# Mutating a minibinder against the FAS1 domain of Stabilin-1

The target is a FAS1 domain of mouse Stabilin-1.

Target sequence: YGDIIQELEANAHFSAFSQWFKNSSITLPADSRVTALVPSESAIRRLSLEDQAFWLQPKMLPELARAHFLQGAFSEEELARLNGQQVATLSATTRWQIHNISGKVWVQNATVDVPDLLATNGILHIVSQVL

Starting minibinder: MSEEERRRREFERRRRELVVMSRILNRYFELEEVKGLRRRIVRLFNDPEAPEEAFEEAKREFWRRFREFAREGGVEDPEEEYERYRR

A model of the two together, with the target as the first chain:
């Protein structure tokens, strides 16, 4: 069971990202766990129409979606311990810098706003910006 | 079956229960209301060395909250709802 996928479809807070993931046609690893960095609904609404048009192209959307999954299941506390380090995504070209600034965890330019939503194959966090 | 394999299976079983509890908390409760319990659950989810008492304490608190939610009319049968998430 892809329980991250079930959580993406079941929770209204993930509605827009769930549709991006579905439309991207990417698959998650079968034998390993991931961390889903799910932009809030408001973060997605803040994208300009130009940025949405660019990323939602069939050629670009898979890479956007892959960049929102870290390799490995990281809790917020585990991310905080990675301060100053980079973490690989499912995108072969993308790694994100992790910062812990005054107890607030940042993944690249996004804060972790709602952490530690568990699934059988990983962990989901709601983040403040599209990555 | 080796002792290491037995310990791995027990940890994976525990993790599956923690996921069910997390999904129910996320579905039915305001996340800030259950912030402390959610944090304990995630720590157990990632800690194969956690003592069984820590897991049982989190499980007792989960059931206390979920049964109270059911008594308030949130779900009709909390044990049946839990099994629905397990399947």

Every structure and outcome described here is a computational prediction, and none has been confirmed by experiment.

## 1. Arg38Tyr

With Arg38Tyr in the binder's second helix, the modelled interaction gets much weaker. Arg38 hydrogen-bonds to the backbone of Pro115 and Asp116 in a target loop, whereas the mutant cannot be placed reliably on the target. A rigid tyrosine with one hydroxyl is probably a poor substitute for a flexible side chain with several hydrogen-bond donors. The starting design remains the current lead.

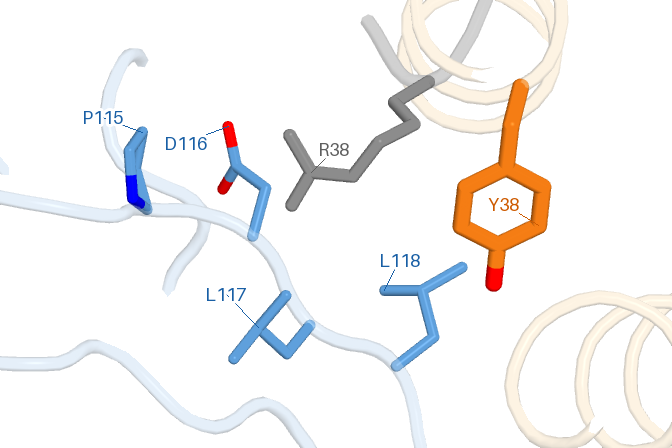
Arg38Tyr overlaid on the earlier pose near target Pro115 and Asp116, with the old side chain gray, the new one orange and target residues blue. Here and below, any dashes link polar atoms that lie close in one sampled model; a bond that most other predictions lack is treated as absent in the text.

## 2. Val19Ala, Leu31Phe and Arg38Glu

Together, Val19Ala, Leu31Phe and Arg38Glu are predicted to be severely damaging, and are dropped. In the current lead, Val19 rests against target Ala119 and Thr120, and Leu31 against target Val114. The candidate has no dependable pose. Glutamate cannot donate the hydrogen bonds that Arg38 makes, but the smaller residue at 19 or the larger one at 31 may also contribute.

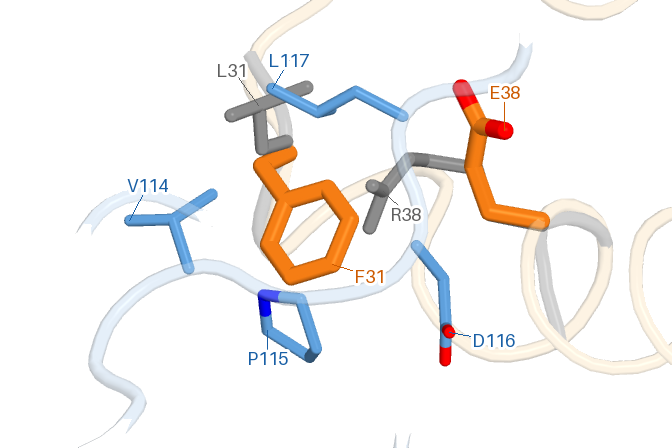
Leu31Phe and Arg38Glu overlaid on the earlier pose beside target Val114 to Leu117.

## 3. Arg27Gln

The candidate carrying Arg27Gln, in the first helix, is expected to be a stronger binder and becomes the current lead. Neither side chain keeps a steady contact with the target, and binder Ser22 even loses its hydrogen bond to the backbone of target Leu118. The contacts do not explain the gain.

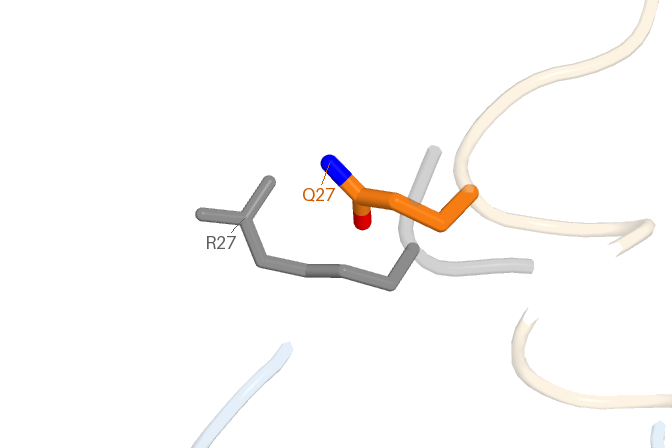
Arg27Gln, with no target residue near enough to draw.

## 4. Leu31Trp, Val42Asn and Phe45Gln

Combining Leu31Trp, Val42Asn and Phe45Gln makes the modelled interaction far weaker, so the current lead stands. On its second helix, Leu31 only grazes target Val114, while Val42 lies against target Asp116 and Leu118, and Phe45 against target Leu118 and Ile123. No credible pose emerges for the candidate. Replacing two hydrophobic partners of Leu118 with polar amides is a plausible cause, though the bulky tryptophan cannot be excluded.

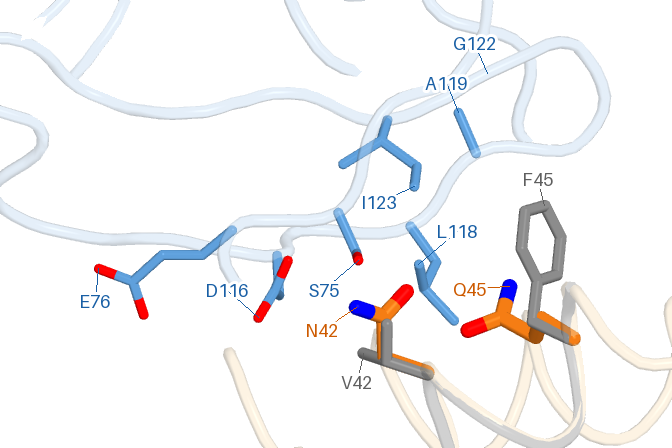
Val42Asn and Phe45Gln overlaid on the earlier pose near target Asp116, Leu118 and Ile123.

## 5. Arg15Gln, Leu18Val and Arg23Ile

Three first-helix mutations, Arg15Gln, Leu18Val and Arg23Ile, give what is expected to be a much weaker binder, and are discarded. Binder Arg15 sits near the like charge of target Arg33, Leu18 brushes target Leu118, and Arg23 forms a salt bridge with target Glu7. The candidate's placement is uncertain. Losing that bridge may matter more than any relief from repulsion, but the effects are not separated.

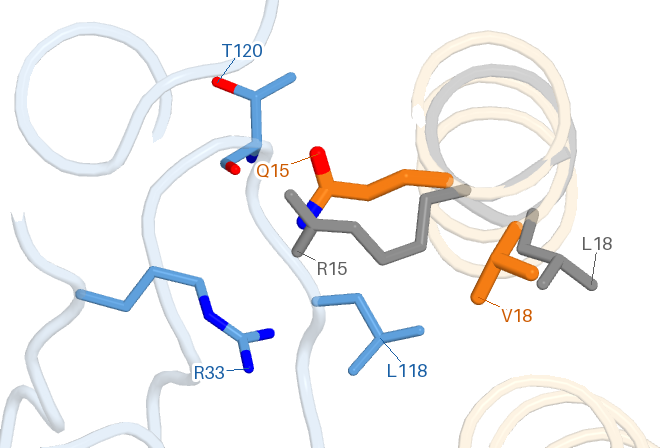
Arg15Gln and Leu18Val overlaid on the earlier pose near target Arg33, Leu118 and Thr120.

## 6. Glu30Phe

Glu30Phe, in the loop between the binder's first two helices, is predicted to be damaging and is not kept. Neither residue engages the target consistently, and the only new contact is between binder Arg23 and target Gly2. An aromatic ring with no partner may be a liability, although the contacts offer no clear explanation.

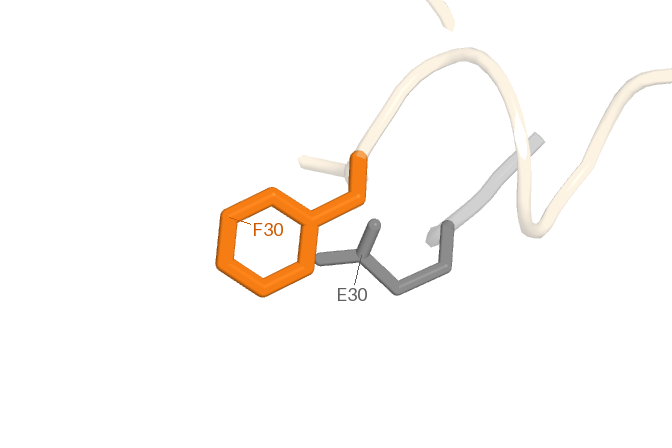
Glu30Phe, with no target residue within drawing range.

## 7. Leu18Glu, Val19Ala and Arg23Gln

The modelled interaction weakens sharply with Leu18Glu, Val19Ala and Arg23Gln, leaving the current lead in place. No reliable pose is found. The mutations put a charge near target Leu118, trim the valine that touches target Leu118, Ala119 and Thr120, and remove the charge paired with target Glu7. Any of these could be responsible.

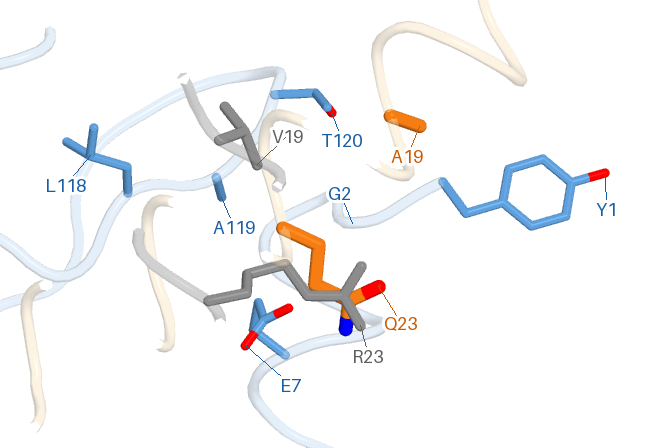
Val19Ala and Arg23Gln overlaid on the earlier pose near target Glu7, Leu118, Ala119 and Thr120.

## 8. Leu31Ile

Leu31Ile is predicted to be tolerated, with no clear gain, so leucine stays. Its faint contact with target Val114 disappears in the mutant. In this pose, binder position 31 seems too peripheral for a swap between similar hydrophobic residues to matter.

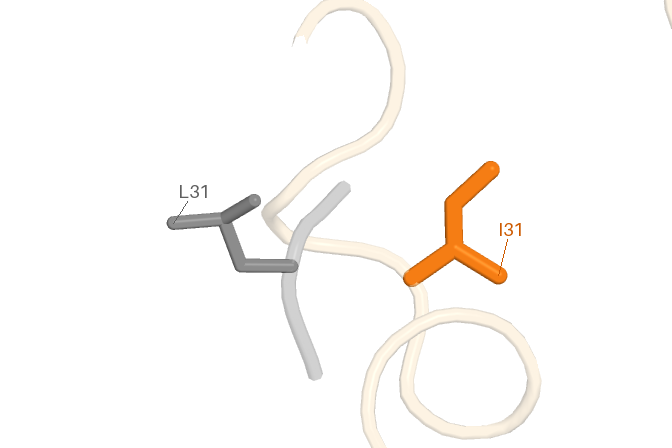
Leu31Ile, with the old binder overlaid on the new pose and no target residue close enough to show.

## 9. Leu18Tyr, Asn46His and Arg86Glu

A candidate with Leu18Tyr, Asn46His and Arg86Glu is expected to be a far weaker binder and is set aside. Binder Leu18 and Arg86 make only glancing contacts, with target Leu118 and Tyr1 respectively, but Asn46 hydrogen-bonds to target Arg33 and Glu78. The candidate's pose is unresolved. Histidine may fit that polar site poorly, or tyrosine may crowd the interface.

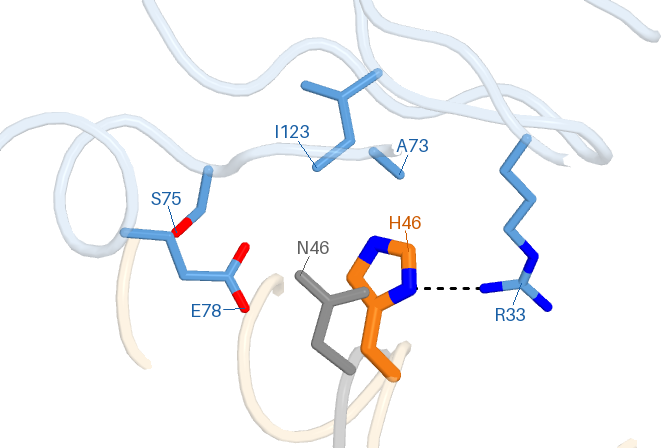
Asn46His near target Arg33, Ser75 and Glu78.

## 10. Arg87Ser

After Arg87Ser, the modelled interaction is essentially unchanged, and the mutation is not adopted. The binder's C-terminal arginine just reaches target Tyr1, while serine makes no lasting contact. That light touch appears dispensable.

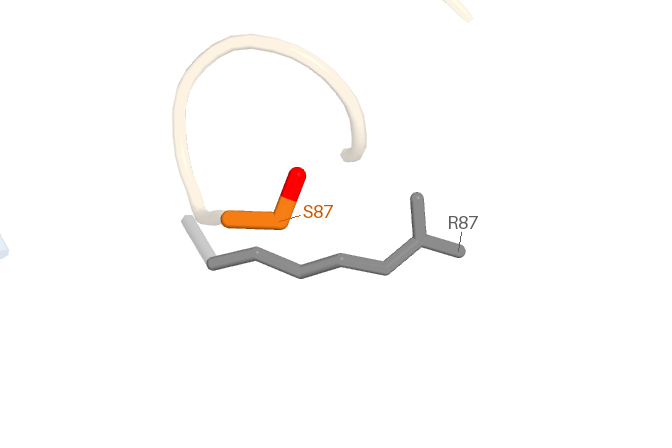
Arg87Ser, with no target residue near enough to include.

## 11. Arg15Glu and Arg38Lys

Pairing Arg15Glu with Arg38Lys is predicted to be highly damaging, and neither is retained. Glutamate could in principle attract target Arg33, and lysine preserves the charge at binder position 38, yet no trustworthy pose results. Lysine lacks arginine's broad, planar array of donors and may bind the target backbone less well. The charge reversal at 15 could also be costly.

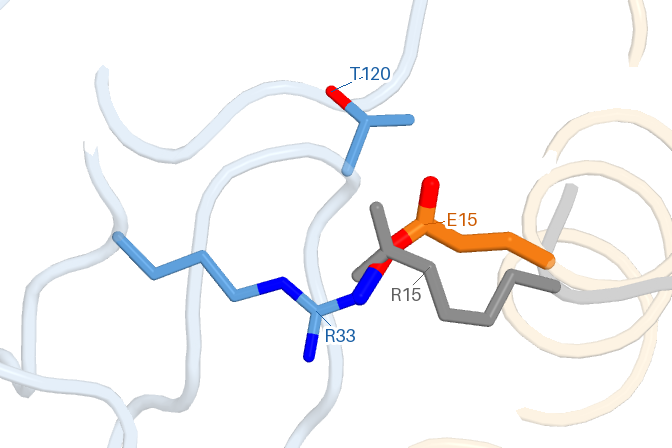
Arg15Glu near target Arg33 and Thr120.

## 12. Val42Asn and Arg87Ile

With Val42Asn and Arg87Ile, the candidate is expected to be a much weaker binder, and the current lead is unchanged. The model cannot settle on a pose. Since binder position 87 tolerates serine, suspicion falls on position 42, where a polar amide replaces the valine lying against target Asp116 and Leu118. This is an inference, as Val42Asn is not tested alone.

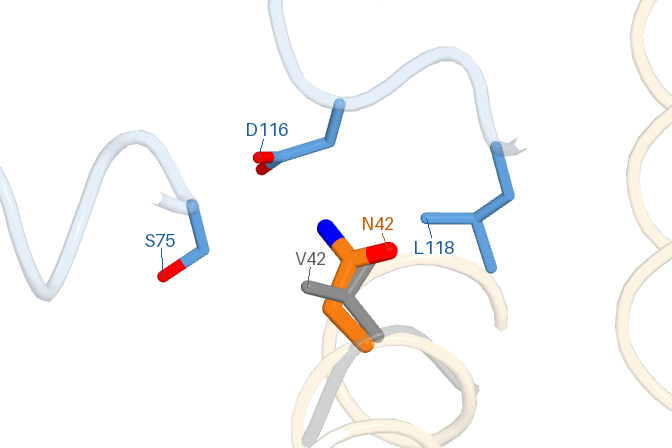
Val42Asn overlaid on the earlier pose near target Ser75, Asp116 and Leu118.

## 13. Arg15Met

Arg15Met weakens the modelled interaction, so arginine stays. Methionine removes the like-charge pairing with target Arg33 but finds no steady contact of its own, while binder Arg16 comes to rest on target Tyr1. The contacts leave the loss unexplained, and removing an apparent repulsion is evidently no guarantee of improvement.

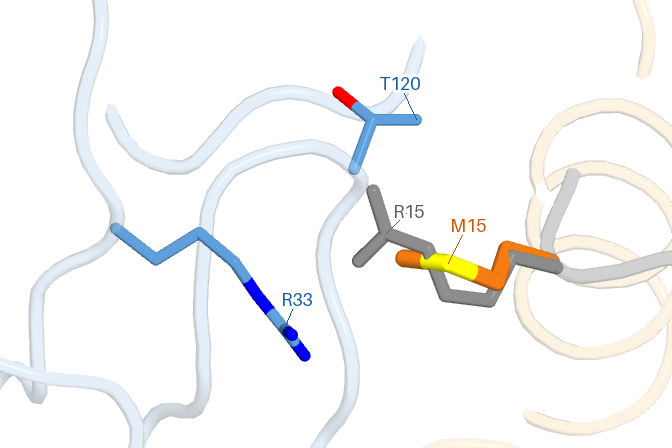
Arg15Met beside target Arg33 and Thr120.

## 14. Val19Leu and Val42Lys

Val19Leu and Val42Lys are jointly predicted to be very damaging and are not carried forward. Leu19 still touches target Leu118 but exchanges Ala119 and Thr120 for Tyr1, Gly2 and Glu7. Lys42 keeps the valine's contacts and adds a salt bridge to target Asp116.

Elsewhere, binder Phe45 gains contact with target Ala119 and Thr120, but binder Arg38 loses its hydrogen bond to the Asp116 backbone and binder Arg23 no longer lies against Glu7. The longer side chains may disturb the fit by more than a new salt bridge can repay.

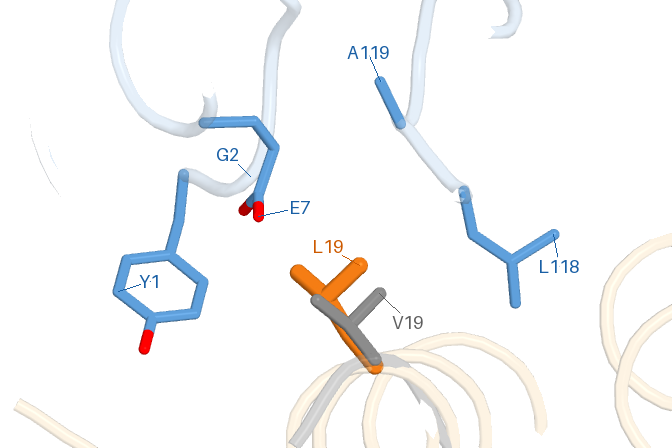
Val19Leu, with the old binder overlaid on the new pose, near target Tyr1, Gly2, Glu7 and Leu118.

## 15. Phe29Val, Lys35Arg and Asn46Asp

The modelled interaction gets stronger with Phe29Val, Lys35Arg and Asn46Asp, and this candidate becomes the current lead. Binder Phe29 and Lys35 have no steady partners, whereas Val29 nestles against target His13, Val114, Leu117 and Ile126, and Arg35 forms a salt bridge with target Glu76 and leans on Pro115. Asp46 trades the asparagine's hydrogen bonds for a salt bridge with target Arg33.

The pose also shifts. Binder Ser22 regains its bond to the target Leu118 backbone, and binder Asn26 hydrogen-bonds to target Glu7 and Asn11. Binder Val19 loses some packing, and Arg38 loses its bond to the target Asp116 backbone. Better charge pairing and new hydrophobic contact probably outweigh these losses, but no single mutation can be credited.

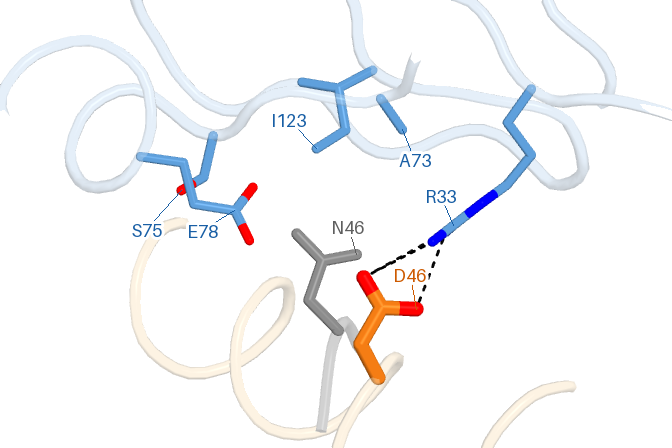
Asn46Asp near target Arg33, Ser75 and Glu78.

## 16. Arg43Met

Arg43Met is expected to yield a far weaker binder and is rejected. Arg43 forms a salt bridge with target Glu77, which neutral methionine cannot do. The mutant adopts a different pose, with Met43 against target Phe54, suggesting that the bridge helps hold the second helix in position.

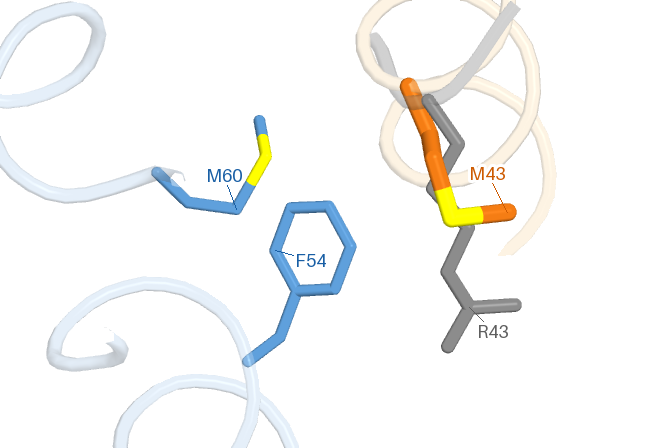
Arg43Met, with the old binder overlaid on the new pose, near target Phe54 and Met60.

## 17. Asp46Glu

Asp46Glu makes the modelled interaction much weaker, and aspartate is retained. The salt bridge to target Arg33 disappears, and the longer side chain brings its negative charge close to target Glu78. Binder Val29 and Arg38 also lose packing against target Ile126 and Asp116, respectively. One extra methylene seems enough to turn attraction into repulsion.

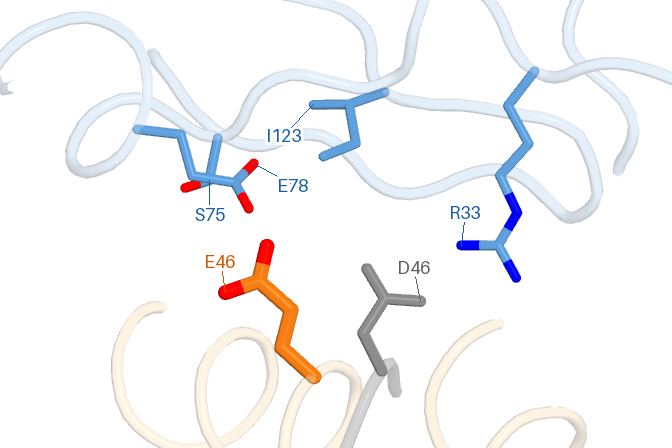
Asp46Glu near target Arg33 and Glu78.

## 18. Gln27Arg and Glu30Pro

Gln27Arg with Glu30Pro is predicted to be advantageous, making this candidate the current lead. Gln27 skims target Ala10, Asn11 and His13, while the restored arginine skims only Asn11. Proline gives up the hydrogen bond that Glu30 makes to target His13 in the shifted pose.

The gains lie elsewhere: binder Leu31 settles against target His13 and Val114, and Val19 returns to target Leu118, although Val29 leaves target His13 and Ile126. Proline may stiffen the loop in a useful shape, but its effect is not isolated. Because the pair reverses the earlier gain-making Arg27Gln, the preference at 27 may depend on context.

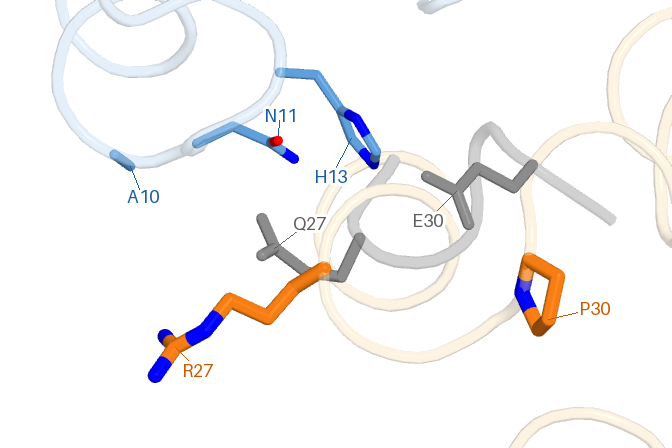
Gln27Arg and Glu30Pro near target Ala10, Asn11 and His13.

## 19. Arg35Asn and Arg39Glu

The candidate bearing Arg35Asn and Arg39Glu is expected to be a much weaker binder and is not kept. Both arginines form salt bridges with target Glu76, and Arg35 also touches target Pro115, though it lies near the like charge of target Lys104. The candidate has no convincing pose, probably because it removes both bridges and presents an acid to an acidic surface.

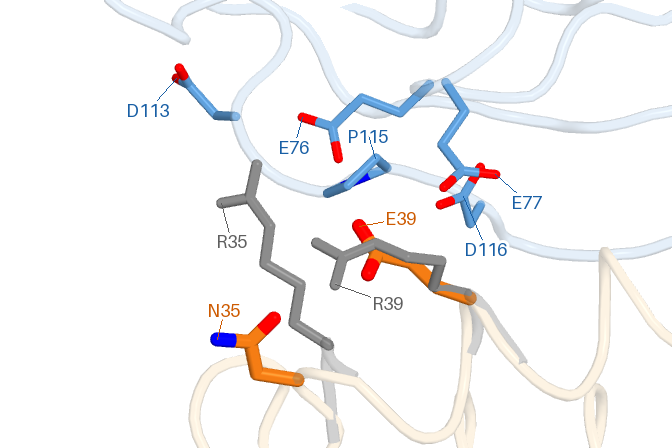
Arg35Asn and Arg39Glu overlaid on the earlier pose near target Glu76, Glu77 and Pro115.

## What the target wants from a binder

The best design is candidate 18, which differs from the start by Phe29Val, Glu30Pro, Lys35Arg and Asn46Asp. It is predicted to be a far stronger binder, and its interface is modelled with confidence.

Final sequence: MSEEERRRREFERRRRELVVMSRILNRYVPLEEVRGLRRRIVRLFDDPEAPEEAFEEAKREFWRRFREFAREGGVEDPEEEYERYRR

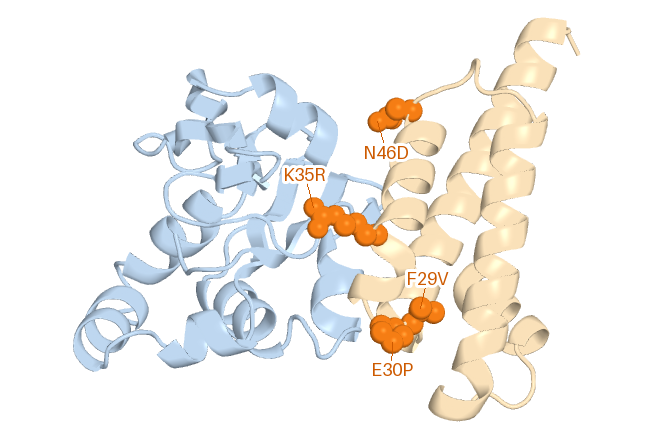
The final complex, with the target pale blue, the binder pale orange and side chains that differ from the start as orange spheres.

The predictions favor hydrophobic cover for target Leu118, supplied by binder Val19, Ile41, Val42 and Phe45, with Leu31 against target His13 and Val114 nearby. Both valines seem best left alone, although their replacements are tested only in combination. Hydrogen bonds complete this centre: binder Ser22 and Arg38 reach the target backbone at Leu118 and Pro115, and binder Asn26 engages target Glu7 and Asn11.

Around it, the predictions favor matched charges. Binder Arg35 and Arg39 pair with target Glu76, Arg43 with target Glu77, and Arg23 with target Glu7. Binder position 46 suits a short acid that reaches target Arg33 while avoiding Glu78. Val29 and Pro30 belong to favorable combinations, without being individually established.

The changes to avoid, by these predictions, are replacing Arg38 or Arg43, lengthening Asp46, removing the positive charges facing target Glu76, and putting polar residues against target Leu118. Binder Arg15 is also worth keeping, despite its proximity to target Arg33.